The target is a bacterial heavy metal-binding domain-containing protein.

Target sequence: MTSNSLLDREIIGALGNVTGISATAASTDKGFRKAEQEALADIMRQGIQMGANAIVDLKMTTGSYEQQGSQWMVSKVVYYGTAVKV

Starting nanobody, numbered sequentially along the chain: QVQLVESGGGPVEAGGSLRLSCAASGRTSRIFQLAWFRQAPGKEREFLSVLFWRVDGPSIADSVKGRFTMSRDPAKITVYLQMNGLKPEDTAVYYCAAPRRLLLYLSERPGDYDDWGQGTQVTVSS

The predicted pose of the binder on its target:
Amino acid sequence: MTSNSLLDREIIGALGNVTGISATAASTDKGFRKAEQEALADIMRQGIQMGANAIVDLKMTTGSYEQQGSQWMVSKVVYYGTAVKV
Amino acid sequence: QVQLVESGGGPVEAGGSLRLSCAASGRTSRIFQLAWFRQAPGKEREFLSVLFWRVDGPSIADSVKGRFTMSRDPAKITVYLQMNGLKPEDTAVYYCAAPRRLLLYLSERPGDYDDWGQGTQVTVSS
Repeated sequence: MTSNSLLDREIIGALGNVTGISATAASTDKGFRKAEQEALADIMRQGIQMGANAIVDLKMTTGSYEQQGSQWMVSKVVYYGTAVKV
Repeated sequence: QVQLVESGGGPVEAGGSLRLSCAASGRTSRIFQLAWFRQAPGKEREFLSVLFWRVDGPSIADSVKGRFTMSRDPAKITVYLQMNGLKPEDTAVYYCAAPRRLLLYLSERPGDYDDWGQGTQVTVSS
């Protein structure tokens, strides 16, 4: 048995599900990368507002839709996970 | 999960400079912050610097502020540690590390980091 206190911190509280959504609705690879950064910043902000100091089980997805008045498809980036105290 | 490889260490004269690199491979989309630590013989790992990969600039330990700087390559998951004015007490194995969780603060604690490189030796002679 090896105690590995230097490598892990126990979760002391699960606060709930949390999401972050990009402000940018992207239609290019460069725009998508910007949207990814926005969504990451947003989920971090949401987690802090919930009183979390970490987010676990972090995943990313996208939602695509046709922009009103345009034939171009656009995507928002969504990060989601569980806000916790560690 | 994520492999971190440090490079750029070696022998150097006191007063000299070295530039360390840490290259990440594997599931790099899960890297949200990267940190540099060092460990001298018989000592605990010492925090040097950390940054959020995609957001803010680095936090630097007071003991090396003014001599060491951390930067990143915007095109790939690589961070650098520029070390100037090296002293014999800087002799150590230098490590790059990443947490697997998204931490909502810049952590200076080794226990918050899960993935570690093998380290690169820096030896400063007088």

All structures and binding outcomes here are computed, and none has been measured.

The first candidate carries G111Y in CDR3 and, according to the prediction, binds about as well as the starting design. Gly111 only grazes the target's Leu7, Asp8 and Arg9. The tyrosine lies against Arg9 and adds a backbone hydrogen bond to it, but the binder's Arg54 loses touch with target Leu40. With no net gain, the starting design remains the incumbent.

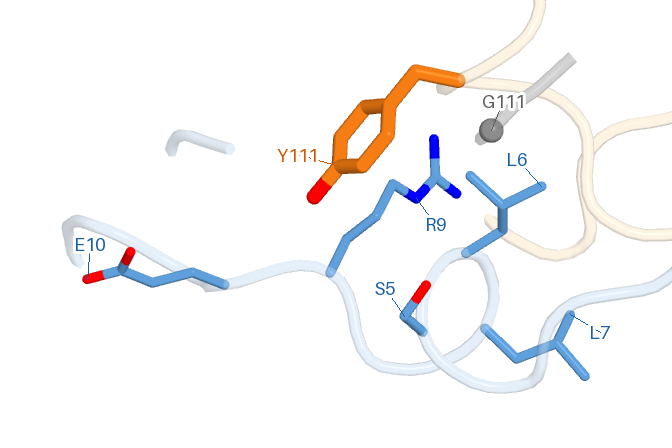
G111Y near target Leu7, Arg9 and Glu10, with the old side chain gray, the new one orange and target residues blue. The close-ups each come from a single predicted structure, whose polar contacts are dashed; the text follows the consensus of the predictions, so the two can differ.

L104V, also in CDR3, makes for a worse predicted binder. Leu104 fits between the target's helix (Met44, Gly47, Ile48) and the stretch from Ala52 to Ile55, and forms a backbone hydrogen bond with Asn53. Valine keeps that bond but no longer reaches Gly47 or Ala52, which suggests that it underfills this hydrophobic pocket.

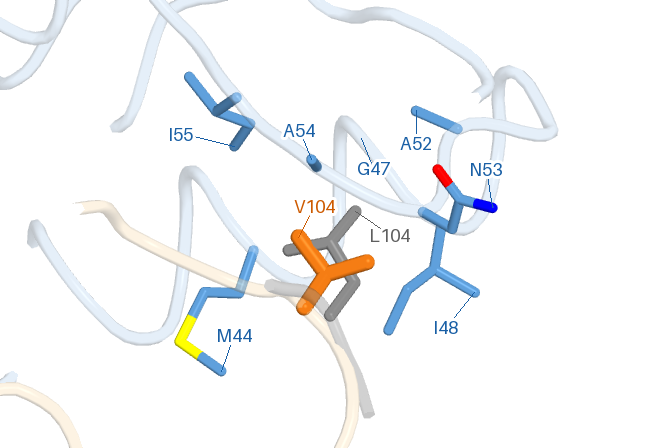
L104V among target Met44, Gly47, Ile48 and Ala52 through Ile55.

The candidate pairing L102Y with L103T is expected to bind far less strongly than the incumbent. Leu102 rests on the target's Leu40, Met44, Ile55 and Leu58 and pairs its backbone with Ile55, while Leu103 only brushes Asn53 and Ala54. The variant cannot be placed reliably on the target. A bulky, hydroxyl-bearing ring may suit the nonpolar site at 102 poorly, but the threonine could also be responsible.

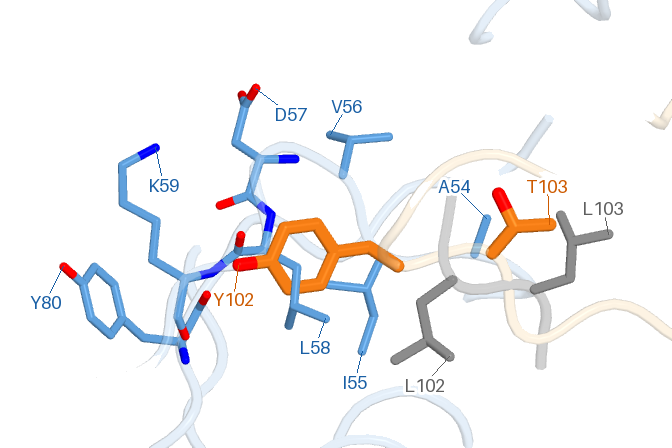
L102Y and L103T, laid onto the earlier design's pose, near target Ala54 through Lys59 and Tyr80.

With R109M, the model predicts essentially unchanged binding. The binder's Arg109 sits close to the target's Arg9, a potentially repulsive pairing, and methionine removes the charge without finding a lasting contact of its own. The repulsion apparently costs little, and the mutation is not kept.

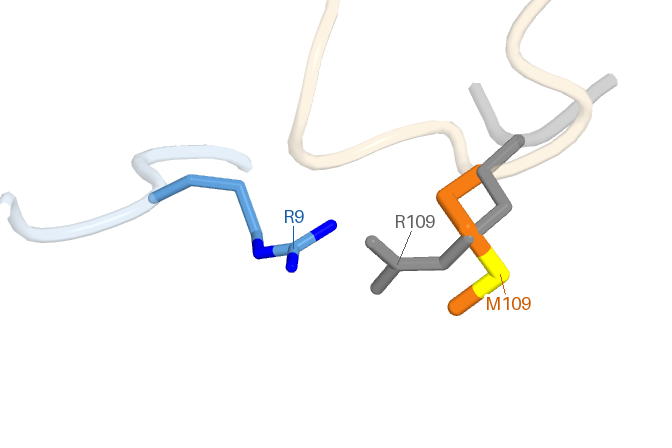
R109M and target Arg9.

Together, L102I and P110W make for a worse predicted binder. Isoleucine holds the backbone bond to target Ile55 and still meets Met44 and Leu58, but gives up the side-chain packing against Leu40 and Ile55. Trp110 reaches target Leu6, where proline had no regular partner, while the binder's Arg54 slips off Leu40. Branching close to the backbone may fit poorly at 102, though the two mutations are not separated.

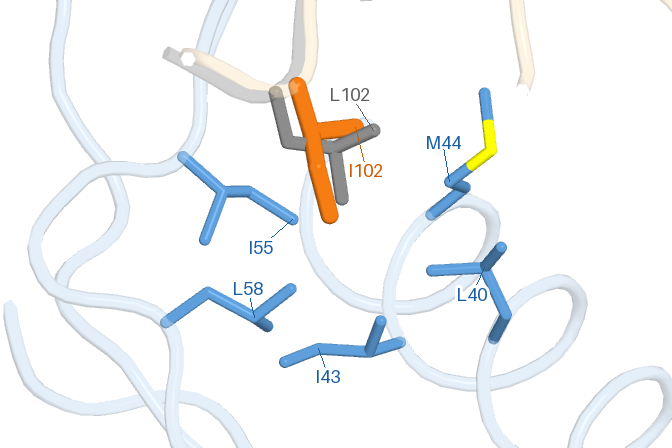
L102I beside target Leu40, Met44, Ile55 and Leu58.

F52R in CDR2, combined with Y105L in CDR3, is computed to bind less strongly than the incumbent. Phe52 covers target Met44, and Tyr105 hydrogen-bonds to Arg9 while leaning on Asn53. No dependable model of the new complex emerges. Placing a charge against methionine and removing the tyrosine's hydroxyl are both plausible costs.

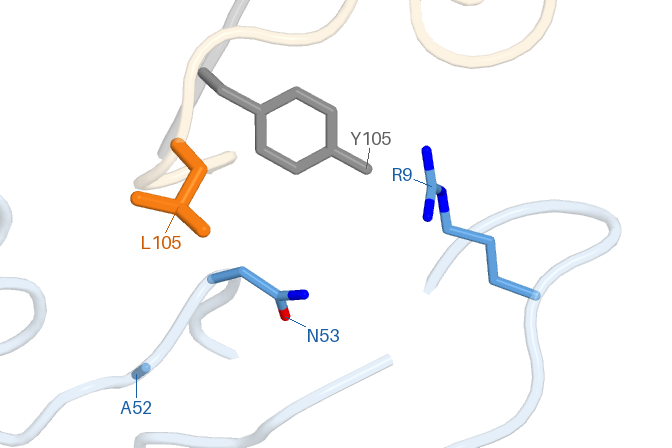
Y105L near target Arg9, Ala52 and Asn53.

According to the prediction, the candidate with R101M and G111R binds better than the incumbent. Arg101 hydrogen-bonds to the backbone of target Arg9 and touches Val56. Methionine trades that bond for packing along Arg9, Ala54 and Val56, whereas Arg111 only skims Arg9. An uncharged, flexible chain may sit more comfortably beside the target's arginine, although neither mutation is tested alone. Both carry forward in the new incumbent.

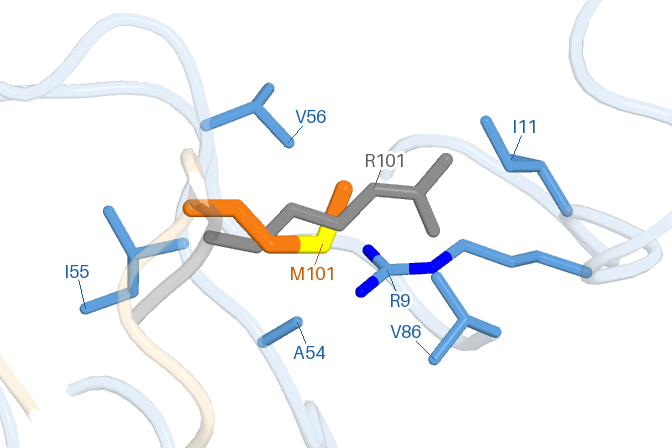
R101M beside target Arg9, Ala54 and Val56.

R54Q in CDR2, together with L102V, makes for a worse predicted binder. The binder's Arg54 forms a salt bridge with target Glu36, which neutral glutamine exchanges for contact with Leu40. Val102 retains the backbone bond to Ile55 but none of leucine's hydrophobic packing, and the binder's Met101 comes away from Arg9. Either the lost charge pair or the underfilled site could account for the decline.

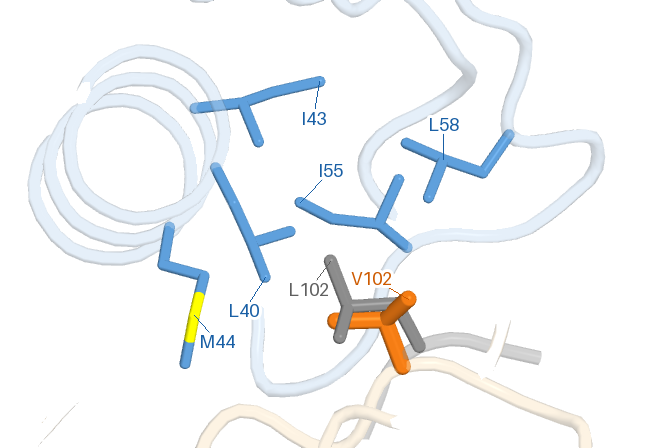
L102V facing target Leu40, Met44, Ile55 and Leu58.

The M101D and D112Q candidate is expected to bind less strongly than the incumbent. Asp101 gains a salt bridge with target Arg9 and stays on Val56, but loses methionine's packing against Arg9 and Ala54. Gln112 gives up aspartate's salt bridge to Arg9 while still hydrogen-bonding to it. The binder's Tyr105 even gains contact with Ile48 and a backbone bond to Asn53. These additions do not compensate, perhaps because a carboxylate is costly to bury beside nonpolar residues.

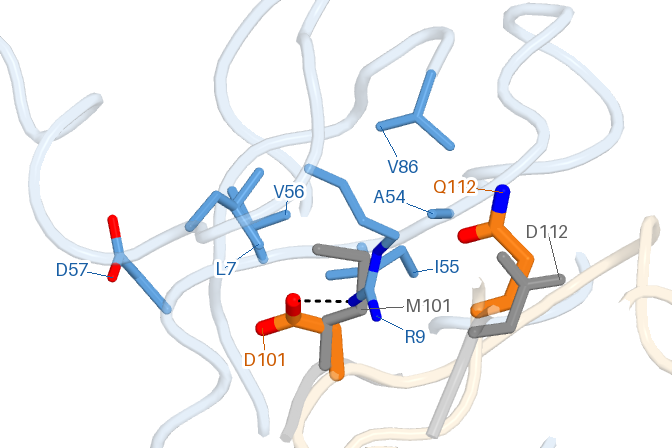
M101D and D112Q around target Arg9, Ala54 and Val56.

According to the prediction, R54K with L104A binds far worse than the incumbent. The variant has no trustworthy pose, so its contacts cannot be read. Lysine preserves the positive charge that pairs with target Glu36, whereas alanine removes most of the side chain filling the pocket by Met44 and Ile48. Given the earlier result with valine, L104A is the likelier cause.

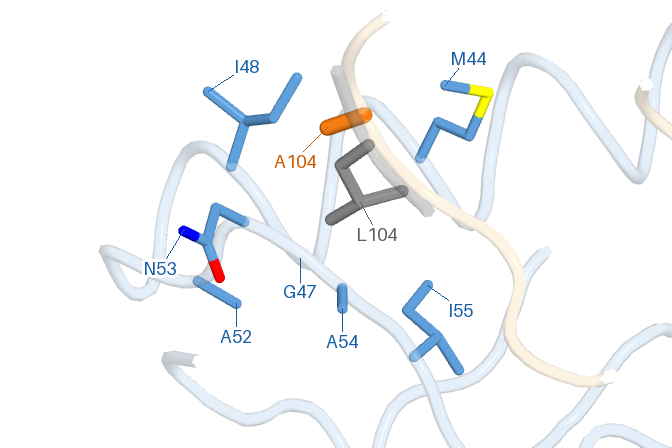
L104A amid target Met44, Gly47, Ile48 and Ala52 through Ile55.

R54L in CDR2 and Y113S in CDR3 make for a worse predicted binder. Leu54 settles against the target's Gln37 and Leu40 but cannot form the salt bridge to Glu36. Tyr113 has only a glancing contact with Arg9, and serine an equally faint one with Leu7 and Asp8. Elsewhere, the binder's Tyr105 reaches Ile48 and Asp112 loses its salt bridge with Arg9. The new packing seems not to repay the lost charge pairs.

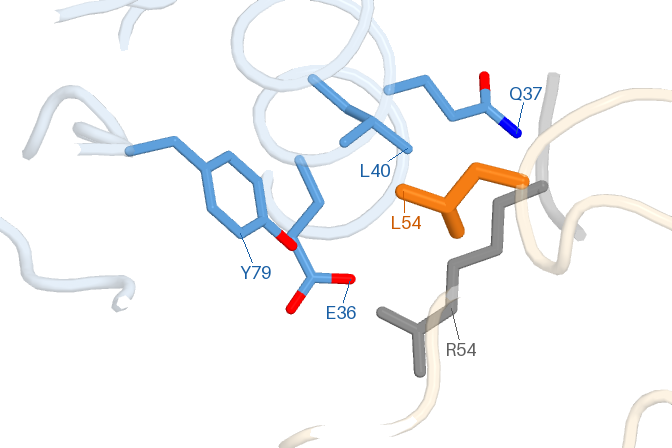
R54L near target Glu36, Gln37 and Leu40.

The candidate with L103V and D114E is computed to bind far less strongly than the incumbent. Both are conservative CDR3 mutations. Val103 stays at the fringe of the target's Arg9, Asn53 and Ala54, losing only a faint touch on Met44, and Glu114 keeps the salt bridge that Asp114 makes with Arg9 in the incumbent. The contacts do not explain so large a drop.

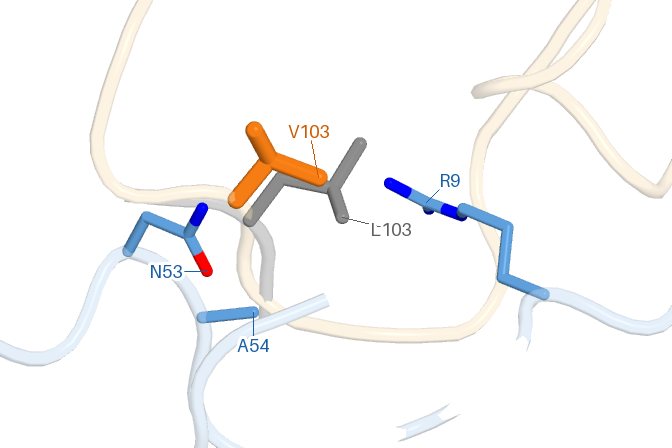
L103V near target Arg9, Asn53 and Ala54.

L102S, also paired with D114E, is predicted to bind far worse than the incumbent, and its position on the target is unresolved. Small, polar serine cannot be expected to cover Leu40, Met44, Ile55 and Leu58 as leucine does. However, D114E appears in both this large loss and the last, so the serine cannot take all the blame with any certainty.

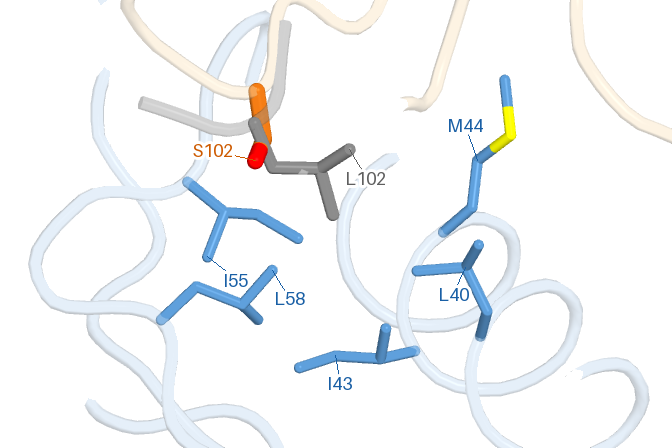
L102S facing target Leu40, Met44, Ile55 and Leu58.

On its own, L104W makes for a far worse predicted binder, with no reliable docked arrangement. Leucine already spans the space from the target's Met44 and Ile48 to Ala52 and Ile55, and the rigid indole is probably too large for it. The pocket appears to penalize excess bulk as well as a shortage.

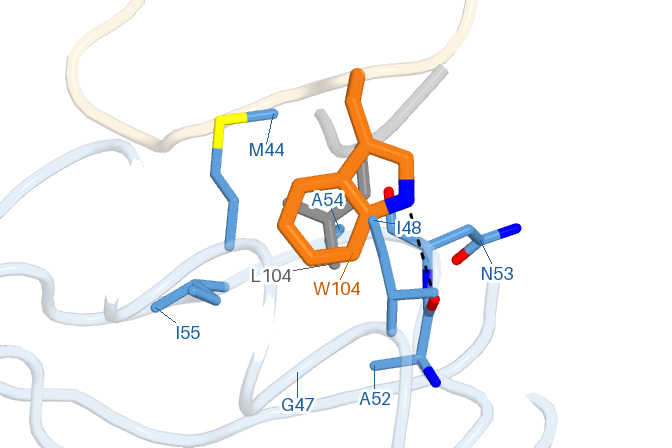
L104W against target Met44, Gly47, Ile48 and Ala52 through Ile55.

The candidate combining R54K with P99L in CDR3 is expected to bind more strongly than the incumbent. Lys54 keeps the salt bridge to target Glu36 and also lays its aliphatic stem on Leu40. Leu99, like proline, hardly meets Arg9, though it may alter the loop's shape, and the binder's Met101 loses contact with Val56. The credit cannot be divided, but lysine is evidently tolerated, which strengthens the earlier case against L104A. Both mutations enter the incumbent.

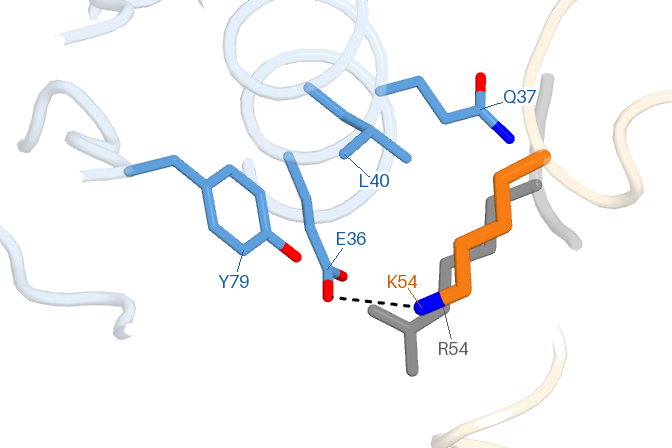
R54K beside target Glu36, Gln37 and Leu40.

According to the prediction, L104M binds worse than the incumbent. Methionine reaches the same target residues as leucine and preserves the backbone bond to Asn53, and the only visible loss is between the binder's Val55 and target Leu40. The pocket contacts offer no explanation, although a flexible, unbranched chain may fit less snugly and cost more to immobilize.

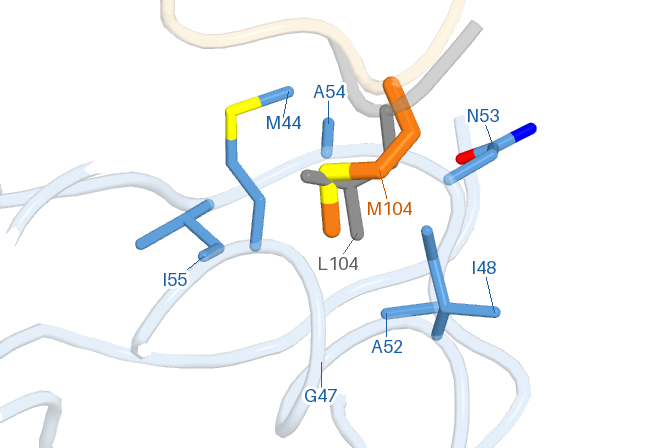
L104M among target Met44, Gly47, Ile48 and Ala52 through Ile55.

P58S in CDR2 makes for a better predicted binder. Neither proline nor serine has a persistent contact with the target, but the binder's nearby Val55 now meets the target's Ala41 and Met44. The benefit is probably indirect, with the removal of proline's backbone constraint letting CDR2 settle against the helix. This candidate becomes the incumbent.

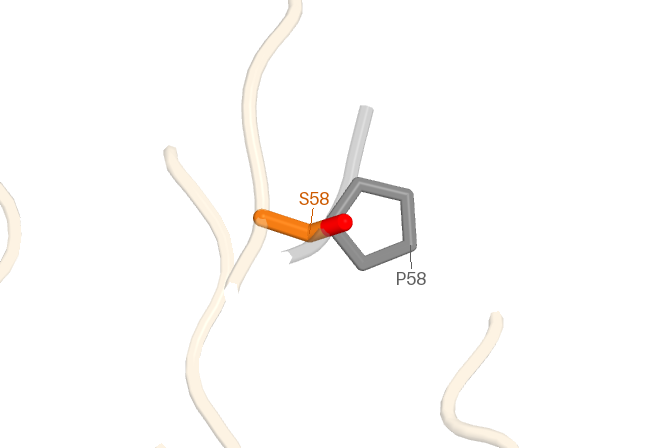
P58S, with no target residue close enough to be drawn.

The best design overall carries R54K, P58S, P99L, R101M and G111R. It is predicted to bind far better than the starting nanobody, with a confidently modelled interface.

Final sequence: QVQLVESGGGPVEAGGSLRLSCAASGRTSRIFQLAWFRQAPGKEREFLSVLFWKVDGSSIADSVKGRFTMSRDPAKITVYLQMNGLKPEDTAVYYCAALRMLLLYLSERPRDYDDWGQGTQVTVSS

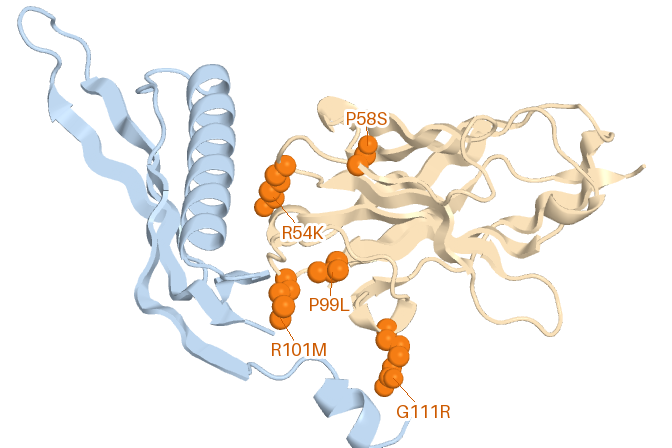
The whole final complex, with the target pale blue, the binder pale orange and the side chains that differ from the start as orange spheres.

The predictions favor a binder built around two CDR3 leucines. Leu102 covers the target's Leu40, Met44, Ile55 and Leu58, and Leu104 fills the pocket between the helix and Ala52 through Ile55, while their backbones pair with Ile55 and Asn53 on the strand. Smaller, larger and unbranched side chains all fare worse at 104. Every replacement at 102 also accompanies a predicted loss, though always alongside another mutation.

Around this core, the models favor hydrophobic cover for the target's helix from the binder's Phe32, Phe52 and Val55, with serine rather than proline at binder position 58. Binder position 54 seems to suit a long, positive side chain, although in the final model Lys54 rests on Leu40 without the Glu36 salt bridge. At the polar edge, the binder's Asp112 pairs with target Arg9, Arg109 and Arg111 pair with Asp8, and Tyr105 leans on Asn53. Methionine at 101 and leucine at 99 belong to improved candidates, but neither is shown to help alone.

The predictions argue against changing either core leucine and, less firmly, against charge at binder position 52, aspartate at 101, a neutral residue at 54, small branched residues at 103 and glutamate at 114. Extra contacts at the rim do not reliably improve predicted binding, so they are a poor trade for any packing in the core.